User: Which surface of the mitochondrial 10 kDa heat shock protein does this 93-residue minibinder cover? These are the two chains.
Target: MAGQAFRKFLPLFDRVLVERSAAETVTKGGIMLPEKSQGKVLQATVVAVGSGSKGKGGEIQPVSVKVGDKVLLPEYGGTKVVLDDKDYFLFRDGDILGKYVD
Starting binder: EKLIEELAIKVFKFFIELKKEEDLEDLFNKENIKKLEDVFEEVGMPDDEMDDVFVFELEDDDGNEYLIMYMKTDGYEIKYYIYPDKVKYEMNQ

Structure prediction before any mutation:
Amino acid sequence: MAGQAFRKFLPLFDRVLVERSAAETVTKGGIMLPEKSQGKVLQATVVAVGSGSKGKGGEIQPVSVKVGDKVLLPEYGGTKVVLDDKDYFLFRDGDILGKYVD
Amino acid sequence: EKLIEELAIKVFKFFIELKKEEDLEDLFNKENIKKLEDVFEEVGMPDDEMDDVFVFELEDDDGNEYLIMYMKTDGYEIKYYIYPDKVKYEMNQ
């Protein structure tokens, strides 16, 4: 009953919090997408990043992405985190498949 | 099992000592996170072997702020409840 009031989330080390892009139900031309196309969305936007993790030489290796980056996620993995009734996902930086460049 | 219990206790003691010097809002600055990583290495459980690890800030029923640091590894969940005046932890499988 008492939902704890959420204020701030900090991923630690090499973890990255992302928000999956909304599934597109209508194309830009107004055509309804099939149910299969509305399945798992693998594109996401980075909303929080950890400070990085210690590498083999003892230096902190920062994560490869930054807040605001658009990234491609693997099909599996990640931990769902619900913040203010919205779903986010936690991934390791190294498990993110890549980032989009504009 | 024994390594996970050692980790849980070491991290607990780390927060007890750190709380002596830091307010809650400064507890997870970059310097202290690096110190925490050293604790993981000392136990032989580097952070890259954790399934999940993060911190979030909450309010209790009286409106007082506190932090939870959550760790999951080897099927165990460990939560540290960090209040202004005390630290508690629980470990579940």
């Amino acid at each position: 009953m008492a939902g704890q009031a959420f204020r701030k989330f900090l991923p630690l080390f090499d973890r990255v919090l992302v928000e999956r892009s909304a599934a597109e139900t209508v194309t830009k031309g107004g055509i309804m997408l099939p149910e299969k196309s509305q399945g798992k969305v693998l594109q996401a936007t980075v909303v929080a990043v950890g400070s990085g993790s210690k590498g083999k030489g003892g230096e902190i290796q920062p994560v490869s992405v930054k807040v605001g980056d658009k990234v491609l996620l693997p099909e599996y993995g990640g931990t769902k985190v619900v913040l203010d009734d919205k779903d986010y996902f936690l991934f390791r930086d190294g498990d993110i498949l890549g980032k989009y460049v504009d | 099992e024994k390594l996970i219990e050692e980790l849980a206790i070491k991290v607990f003691k780390f927060f007890i000592e750190l709380k002596k010097e830091e307010d809650l809002e400064d507890l997870f600055n970059k310097e202290n996170i690096k110190k925490l990583e050293d604790v993981f290495e000392e136990v032989g459980m580097p952070d890259d072997e954790m399934d999940d690890v993060f911190v979030f800030e909450l309010e209790d029923d009286d409106g007082n702020e506190y932090l939870i640091m959550y760790m999951k590894t080897d099927g165990y969940e460990i939560k540290y409840y960090i209040y202004p005046d005390k630290v508690k932890y629980e470990m579940n499988q």

Reply: Mostly the target's edge strand, Ala5 to Pro11, and the loop after it, Leu12 to Asp14, with Arg15, Lys54, Thr79, Leu90 and Arg92 nearby. That surface mixes greasy side chains (Phe9, Leu12, Phe13) with basic ones (Arg7, Arg15, Lys54, Arg92). The binder runs its own first strand, residues 52 to 59, along the target's strand through backbone hydrogen bonds, while its second helix covers the target's Phe13. Structures and binding changes here are all a computational model's predictions; none was observed in an experiment.

User: Take the starting design as the parent sequence. What happens with the swaps Glu37Ile, in helix 2, and Glu59Lys, on the first strand?

Reply: This candidate is much less likely to bind, by the model. In the parent sequence, the binder's Glu37 lies against the target's Phe13, Ser53 and Lys54 and its side chain hydrogen-bonds to the backbone of Lys54. The binder's Glu59 forms a salt bridge with the target's Arg7. With both swaps in place the model finds no interface it trusts, so there are no new contacts to read. Lys59 would probably repel Arg7, since both are positive, but the two swaps were not separated. The parent sequence stays.

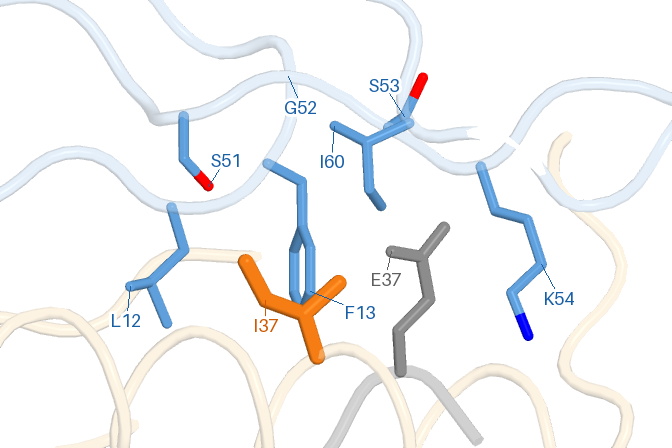
Glu37Ile, with the old side chain in gray, the new one in orange and the target's Leu12, Phe13, Ser51, Gly52, Ser53, Lys54 and Ile60 in blue. The close-ups each come from a single predicted structure, whose polar contacts are dashed; the text goes by what most predictions agree on, which may be fewer bonds.

User: From the same parent sequence, try Phe28Ile in the loop before helix 2, Phe54Leu on the first strand and Glu65Lys on the second.

Reply: Predicted binding is reduced. Before the swaps, the binder's Phe28 touches the target's Leu12, Phe54 sits on Phe9 and Leu90, and Glu65 pairs with Arg7. Afterwards the model gives no dependable placement for any of the three. One likely contributor is Glu65Lys, which sets a positive charge facing the target's positive Arg7. How much each swap costs can't be told, and the parent sequence is kept.

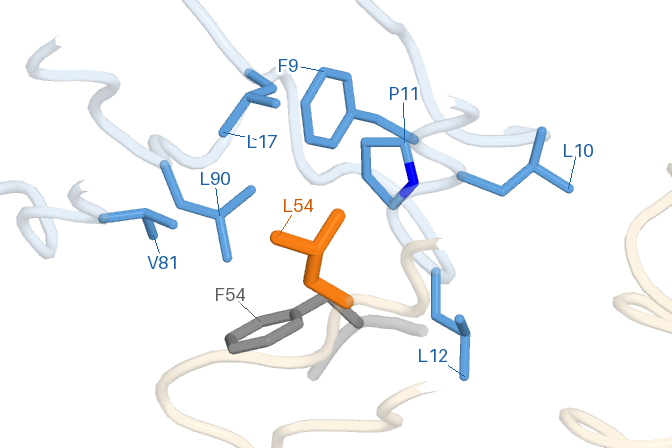
Phe54Leu beside the target's Phe9, Leu10, Pro11, Leu12, Leu17, Val81 and Leu90.

User: What about Phe54Leu again, now paired with Phe56Lys, two residues along the same strand?

Reply: The pair is computed to be unfavorable. Both of the binder's phenylalanines rest on the target's Phe9 in the parent sequence, and Phe54 also reaches Leu90. The swapped version has no reliable modelled interface. Lysine's charge is probably a poor match for the greasy Phe9, though Phe54Leu may share the blame. The parent sequence is unchanged.

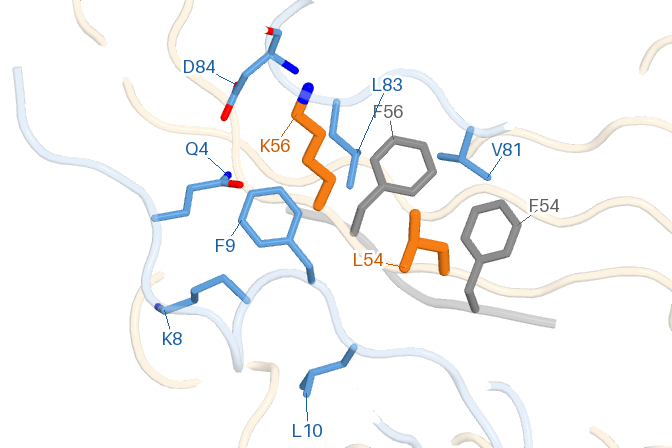
Phe54Leu and Phe56Lys beside the target's Gln4, Lys8, Phe9, Leu10, Val81, Leu83 and Asp84.

User: And Phe54Leu with Glu57Asp, a shorter acid on that strand?

Reply: By the score, this candidate is inferior to the parent sequence, which carries on. The binder's Glu57 bonds through its backbone to the target's Arg7 and Lys8, and its side chain lies on Arg7; Phe54 covers Phe9 and Leu90. Once more the new interface isn't modelled with confidence. Leucine is greasy but has no aromatic ring to set against Phe9, which may matter, though Glu57Asp could contribute too.

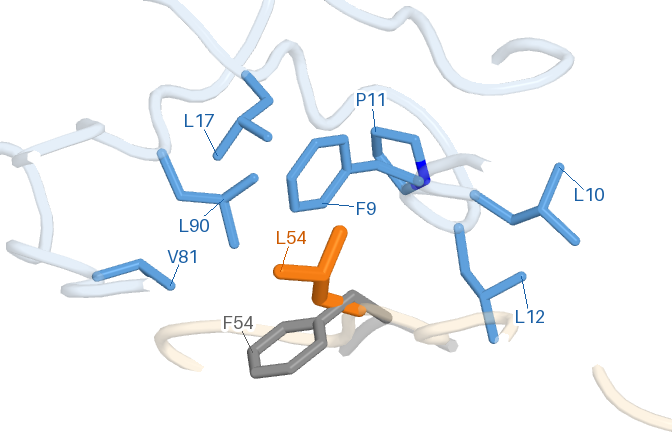
Phe54Leu, from the candidate that also carries Glu57Asp, beside the target's Phe9, Leu10, Pro11, Leu12, Leu17, Val81 and Leu90.

User: Next, Asp52Ser and Val53Ala, at the start of the first strand.

Reply: Predicted binding is reduced, and this time the contacts can be compared. The binder's Asp52 hydrogen-bonds to the target's Thr79; Ser52 still touches Thr79 but loses that bond. Val53 lies against the target's Leu12, Phe13 and Arg15, whereas Ala53 reaches only Leu12, with its backbone pairing to Leu12 intact. The binder's Phe28, Ile33 and Leu36 also lose contacts with the target's Leu12 or Phe13. Alanine is probably too small to cover this greasy patch. The parent sequence remains the start.

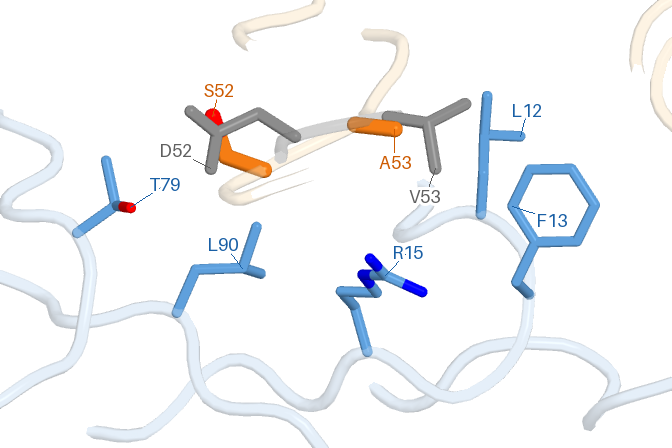
Val53Ala and Asp52Ser beside the target's Leu12, Phe13, Arg15, Thr79 and Leu90.

User: Suppose the candidate carries Lys30Leu in helix 2, Met50Phe in the loop before the first strand, and Val53Leu.

Reply: It is more likely to bind, by the model, and all three swaps enter the parent sequence. Leu53 keeps everything Val53 had: the backbone pairing with the target's Leu12 and the contacts with Leu12, Phe13 and Arg15. Residue 50 bonds through its backbone to the target's Arg15 and Arg92 before the swap, but only to Arg15 after it. Lys30 had no steady partner, and Leu30 just grazes Ser51. Elsewhere, the binder's Phe56 gains the target's Val81 and Leu83. Leucine's extra greasy bulk at 53 may help, but no swap was tested alone.

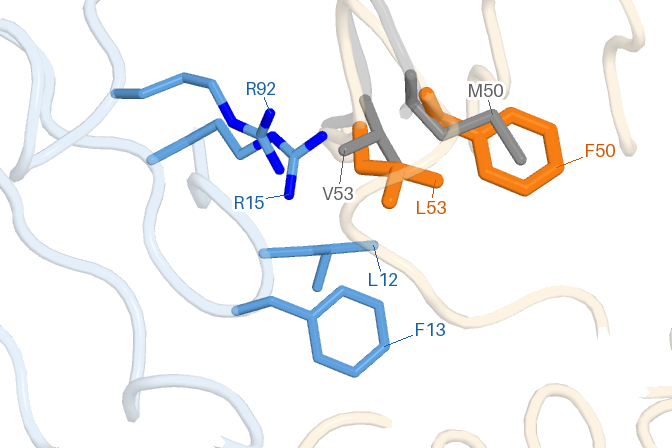
Val53Leu and Met50Phe beside the target's Leu12, Phe13, Arg15 and Arg92.

User: With those three in place, try four at once: Leu36Lys and Glu37Phe in helix 2, Asp47Thr in the loop after it, and Val55Phe on the first strand.

Reply: This candidate is far inferior by the score, so none of the four is kept. In the parent sequence, the binder's Leu36 and Glu37 cover the target's Phe13, and Val55 sits on Leu12 and pairs with the backbone of Leu10. Asp47 touches Phe13 and forms a salt bridge with Arg15, despite lying near the target's like-charged Asp14. No trustworthy interface is modelled after the swaps. Threonine has no charge to offer Arg15, a plausible part of the loss, but four changes are tangled together.

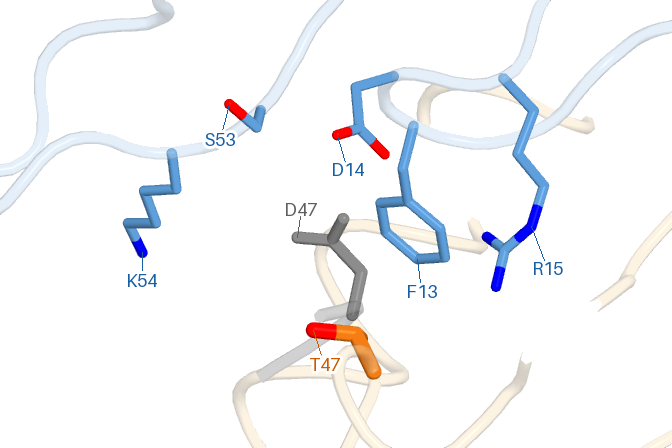
Asp47Thr beside the target's Phe13, Asp14, Arg15, Ser53 and Lys54.

User: Now Asp47Glu, Asp48Ser and Glu49Gln in that same loop, plus Glu77Val on the third strand.

Reply: The set is computed to be favorable, and it joins the parent sequence. Glu47 repeats what Asp47 did: it touches the target's Phe13, pairs with Arg15 and still sits near Asp14. Ser48 keeps the backbone hydrogen bond to the target's Arg92. Gln49 makes slight contact with Arg92, where Glu49 had nothing steady, and residue 77 has no steady target contact either way. So little changes at the interface that the contacts don't explain the gain.

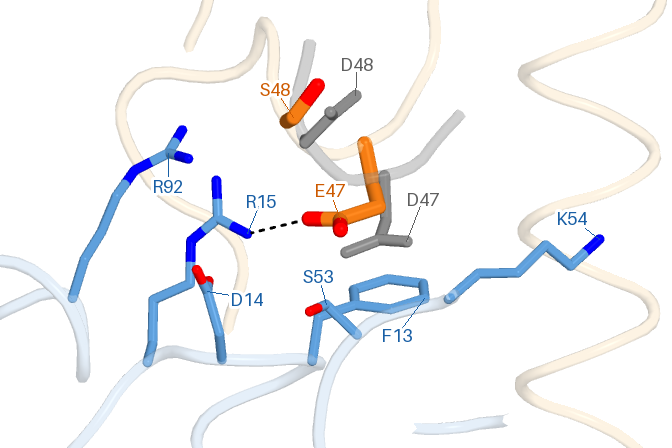
Asp47Glu and Asp48Ser beside the target's Phe13, Asp14, Arg15, Ser53, Lys54 and Arg92.

User: From this newer parent sequence, what do Ser48Asp, Phe54Tyr and Tyr70His do? The last is on the second strand.

Reply: Predicted binding is reduced, and the parent sequence stands. Yet the local contacts hold: Asp48 keeps its backbone bond to the target's Arg92, and Tyr54 still covers Phe9 and Leu90. Residue 70 has no steady target contact before or after. The one recorded loss is between the binder's Phe56 and the target's Val81. Tyrosine's polar hydroxyl may suit this greasy spot less well than phenylalanine, but the other swaps could be responsible.

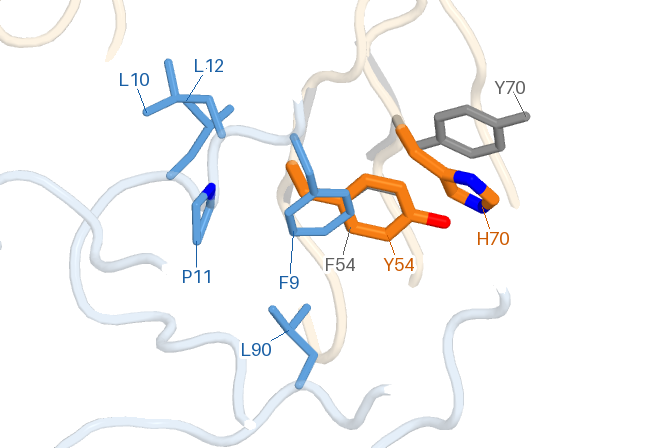
Phe54Tyr and Tyr70His beside the target's Phe9, Leu10, Pro11, Leu12 and Leu90.

User: How about Glu5Lys in helix 1, Phe40Met in helix 2 and Ser48Glu?

Reply: Predicted binding is essentially unchanged, so the parent sequence isn't replaced. The binder's Phe40 touches the target's Phe13, and Met40 loses that contact. Glu48 preserves the backbone bond to the target's Arg92, and residue 5 has no steady partner in either version. The lost contact at 40 seems to cost little, unless another swap offsets it.

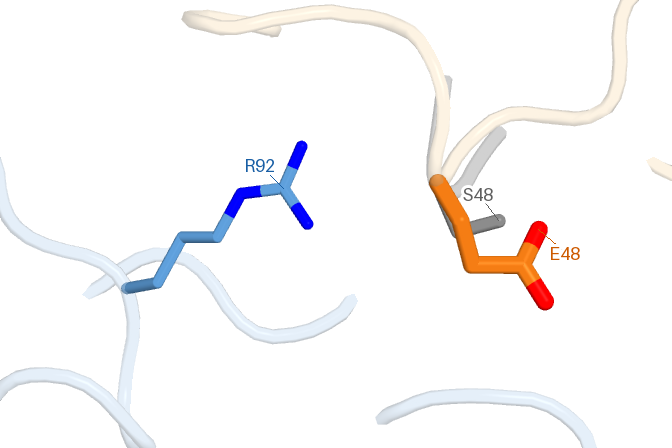
Ser48Glu beside the target's Arg92.

User: And Phe40Leu, with Lys72Arg on the second strand?

Reply: This candidate is superior by the score, and both swaps are carried forward. Leu40, like Met40 before it, no longer touches the target's Phe13. Arg72 only brushes Thr79, where Lys72 had no steady contact. Neither change accounts for the improvement.

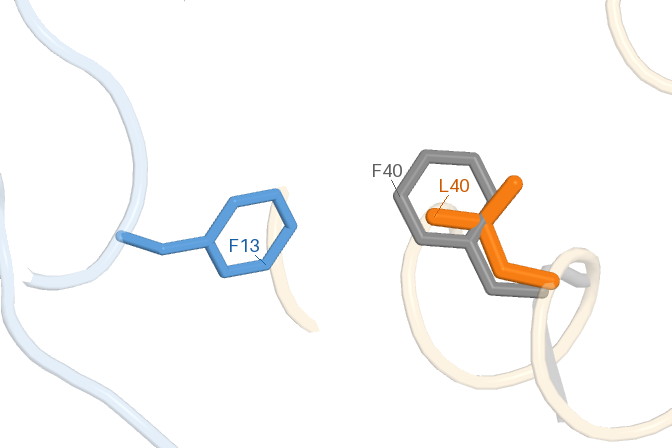
Phe40Leu beside the target's Phe13.

User: On top of those, try Lys20Gly in helix 1 and Glu37Arg in helix 2.

Reply: The pair is computed to be unfavorable. Glu37 now touches only the target's Phe13; Arg37 keeps that contact and adds Lys54. Meanwhile, the binder's Asp38 loses its salt bridge with Lys54, Phe56 loses Leu83, and Glu59 loses its backbone pairing with Ala5. Residue 20 has no steady target contact in either version. Bringing a positive arginine up to the positive Lys54 is a likely drawback, although Lys20Gly may also play a part. The parent sequence is kept.

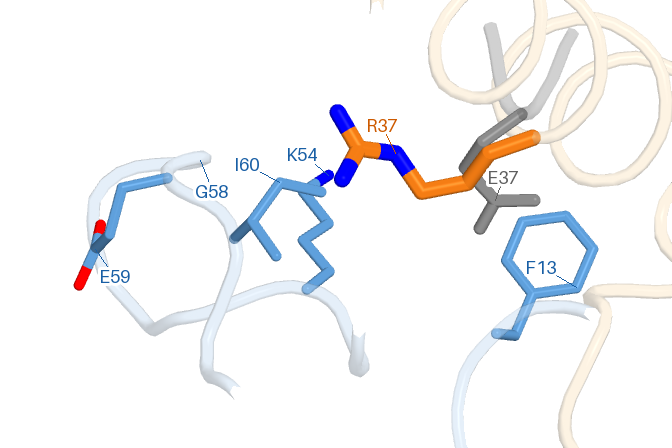
Glu37Arg beside the target's Phe13, Lys54, Gly58, Glu59 and Ile60.

User: What if Lys34Glu, Ser48Glu, Gln49Lys and Glu65Pro go in together?

Reply: This one is much less likely to bind, by the model, and the parent sequence remains. The binder's Lys34 loses the target's Ile60, Pro65 loses the salt bridge with Arg7, and residue 49 loses its slight touch on Arg92, which Glu48 now only grazes. Ile33 and Leu36 shift towards the target's Leu12, while Phe28 lets go of it and Leu30 lets go of Ile60. Proline can't supply the negative charge that faced Arg7, a probable part of the cost.

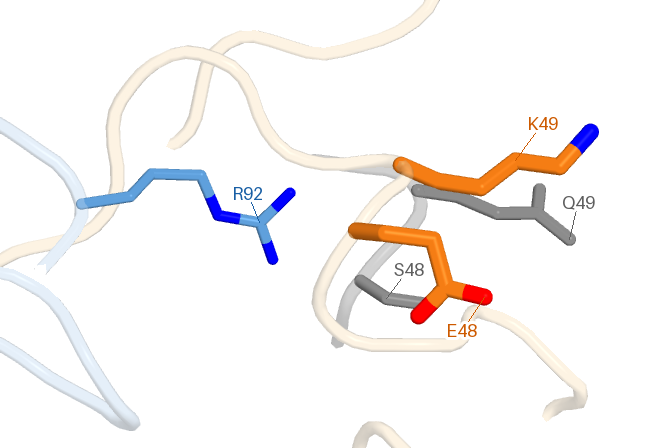
Ser48Glu and Gln49Lys beside the target's Arg92.

User: A gentler-looking set: Phe50Met, Asp60Glu and Glu65Asp.

Reply: Predicted binding is greatly reduced. In the parent sequence, Phe50 bonds through its backbone to the target's Arg15 and Arg92, Glu65 pairs with Arg7, and Asp60 has no steady partner. The swapped interface isn't modelled with confidence. Residue 50 stays greasy and residues 60 and 65 stay acidic, so simple chemistry doesn't explain so large a drop. The parent sequence is untouched.

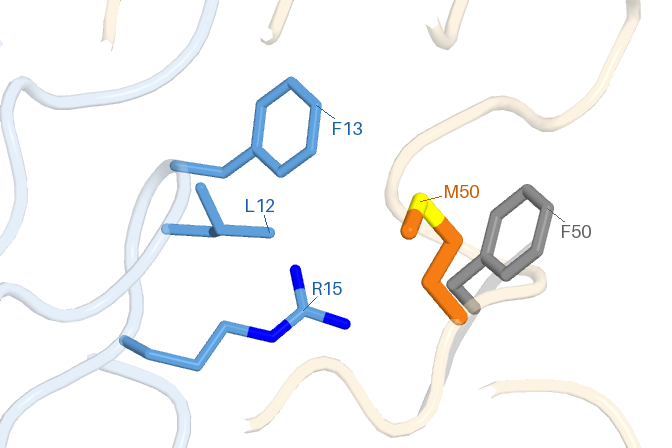
Phe50Met beside the target's Leu12, Phe13 and Arg15.

User: Does Glu37Arg fare differently alongside Lys2Phe, in helix 1?

Reply: It is far inferior by the score, and the parent sequence stays. Arg37 again touches the target's Phe13 and Lys54, and now its side chain hydrogen-bonds to the backbone of Gly52. Against that, the binder's Asp38 loses its salt bridge with Lys54, and Lys34 loses Ile60. Residue 2 has no steady target contact before or after. As before, arginine's positive charge beside Lys54 is a reasonable suspect, with Lys2Phe not ruled out.

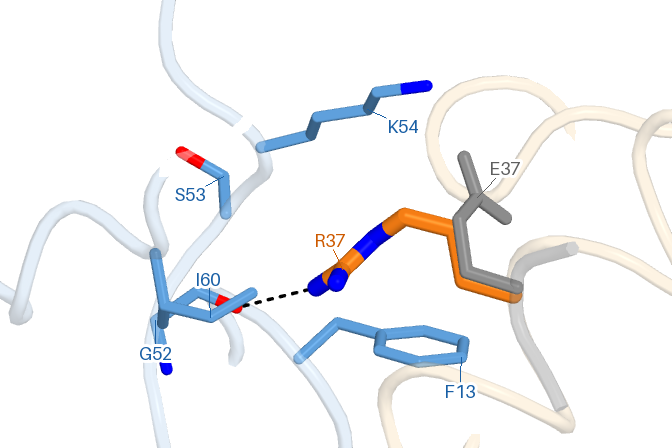
Glu37Arg, from the candidate that also carries Lys2Phe, beside the target's Phe13, Gly52, Ser53, Lys54 and Ile60.

User: And Ser48Asp, Gln49Glu, Phe54Tyr and Phe56Leu together?

Reply: The combination is computed to be strongly unfavorable. Tyr54 still covers the target's Phe9 and Leu90, but Leu56 keeps only Phe9 and Leu83, losing Phe6. Asp48 merely grazes Arg92, and Glu49 doesn't hold it at all. Helix 2 shifts too: Ile33 trades the target's Phe13 for Leu12, and Leu30 loses Ile60. Leucine's lack of an aromatic ring at 56 may contribute, but the swaps can't be separated.

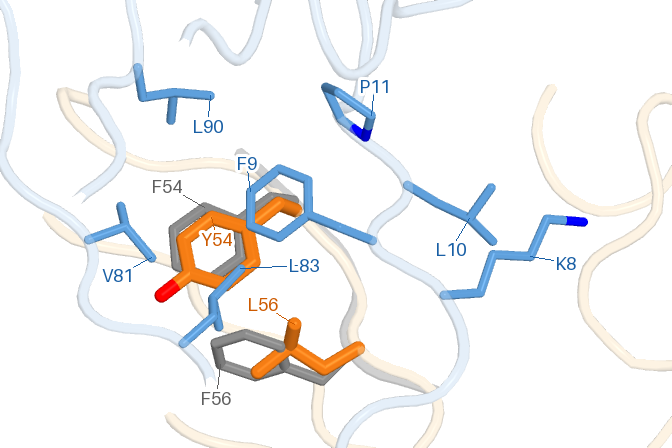
Phe54Tyr and Phe56Leu beside the target's Lys8, Phe9, Leu10, Pro11, Val81, Leu83 and Leu90.

User: Which design is the overall best, then?

Reply: The parent sequence that already held Phe40Leu and Lys72Arg, together with the two earlier sets of accepted swaps. Its predicted binding is far better than the starting design's, and its interface is modelled with confidence.
Best design: EKLIEELAIKVFKFFIELKKEEDLEDLFNLENIKKLEDVLEEVGMPESQFDDLFVFELEDDDGNEYLIMYMRTDGYVIKYYIYPDKVKYEMNQ

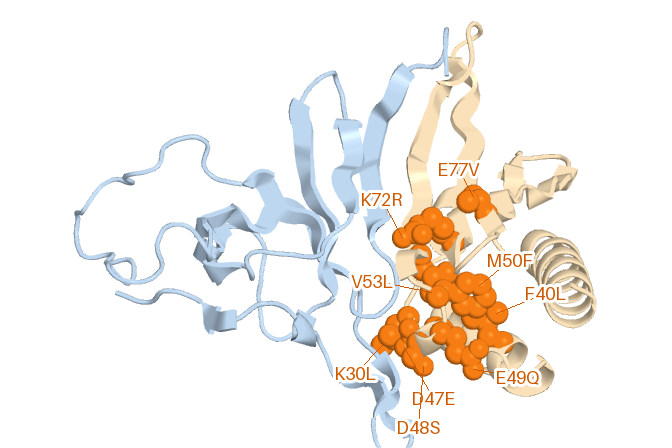
The whole complex, with the target in pale blue, the binder in pale orange and the side chains that differ from the start as orange spheres.

User: So what does this target want from a binder?

Reply: The predictions favor a strand paired with the target's edge strand and carrying greasy side chains. At 53, leucine came with a gain and alanine with a loss. At 54 and 56, phenylalanine looks best on the target's Phe9: leucine or tyrosine at 54, and lysine or leucine at 56, appeared only in weaker candidates, always with other swaps.

Acids suit the basic spots. Glu59 and Glu65 face the target's Arg7, and lysine at either position came with a loss; at 65, so did proline and even aspartate. Residue 47 does well as an acid beside Arg15, despite nearby Asp14. Glu37 is best left alone, since isoleucine, phenylalanine and arginine all came with losses. Asp38 and Glu41 pair with Lys54 but were never swapped.

Some positions are less clear. Residue 48 holds Arg92 through its backbone, so its side chain may matter less; serine is the version kept. Phenylalanine at 50 arrived with a gain, and methionine's return came with a large loss. At 40, contact with Phe13 seems dispensable. Above all, avoid positive charge facing Arg7 or Lys54, and avoid shrinking the greasy side chain at 53.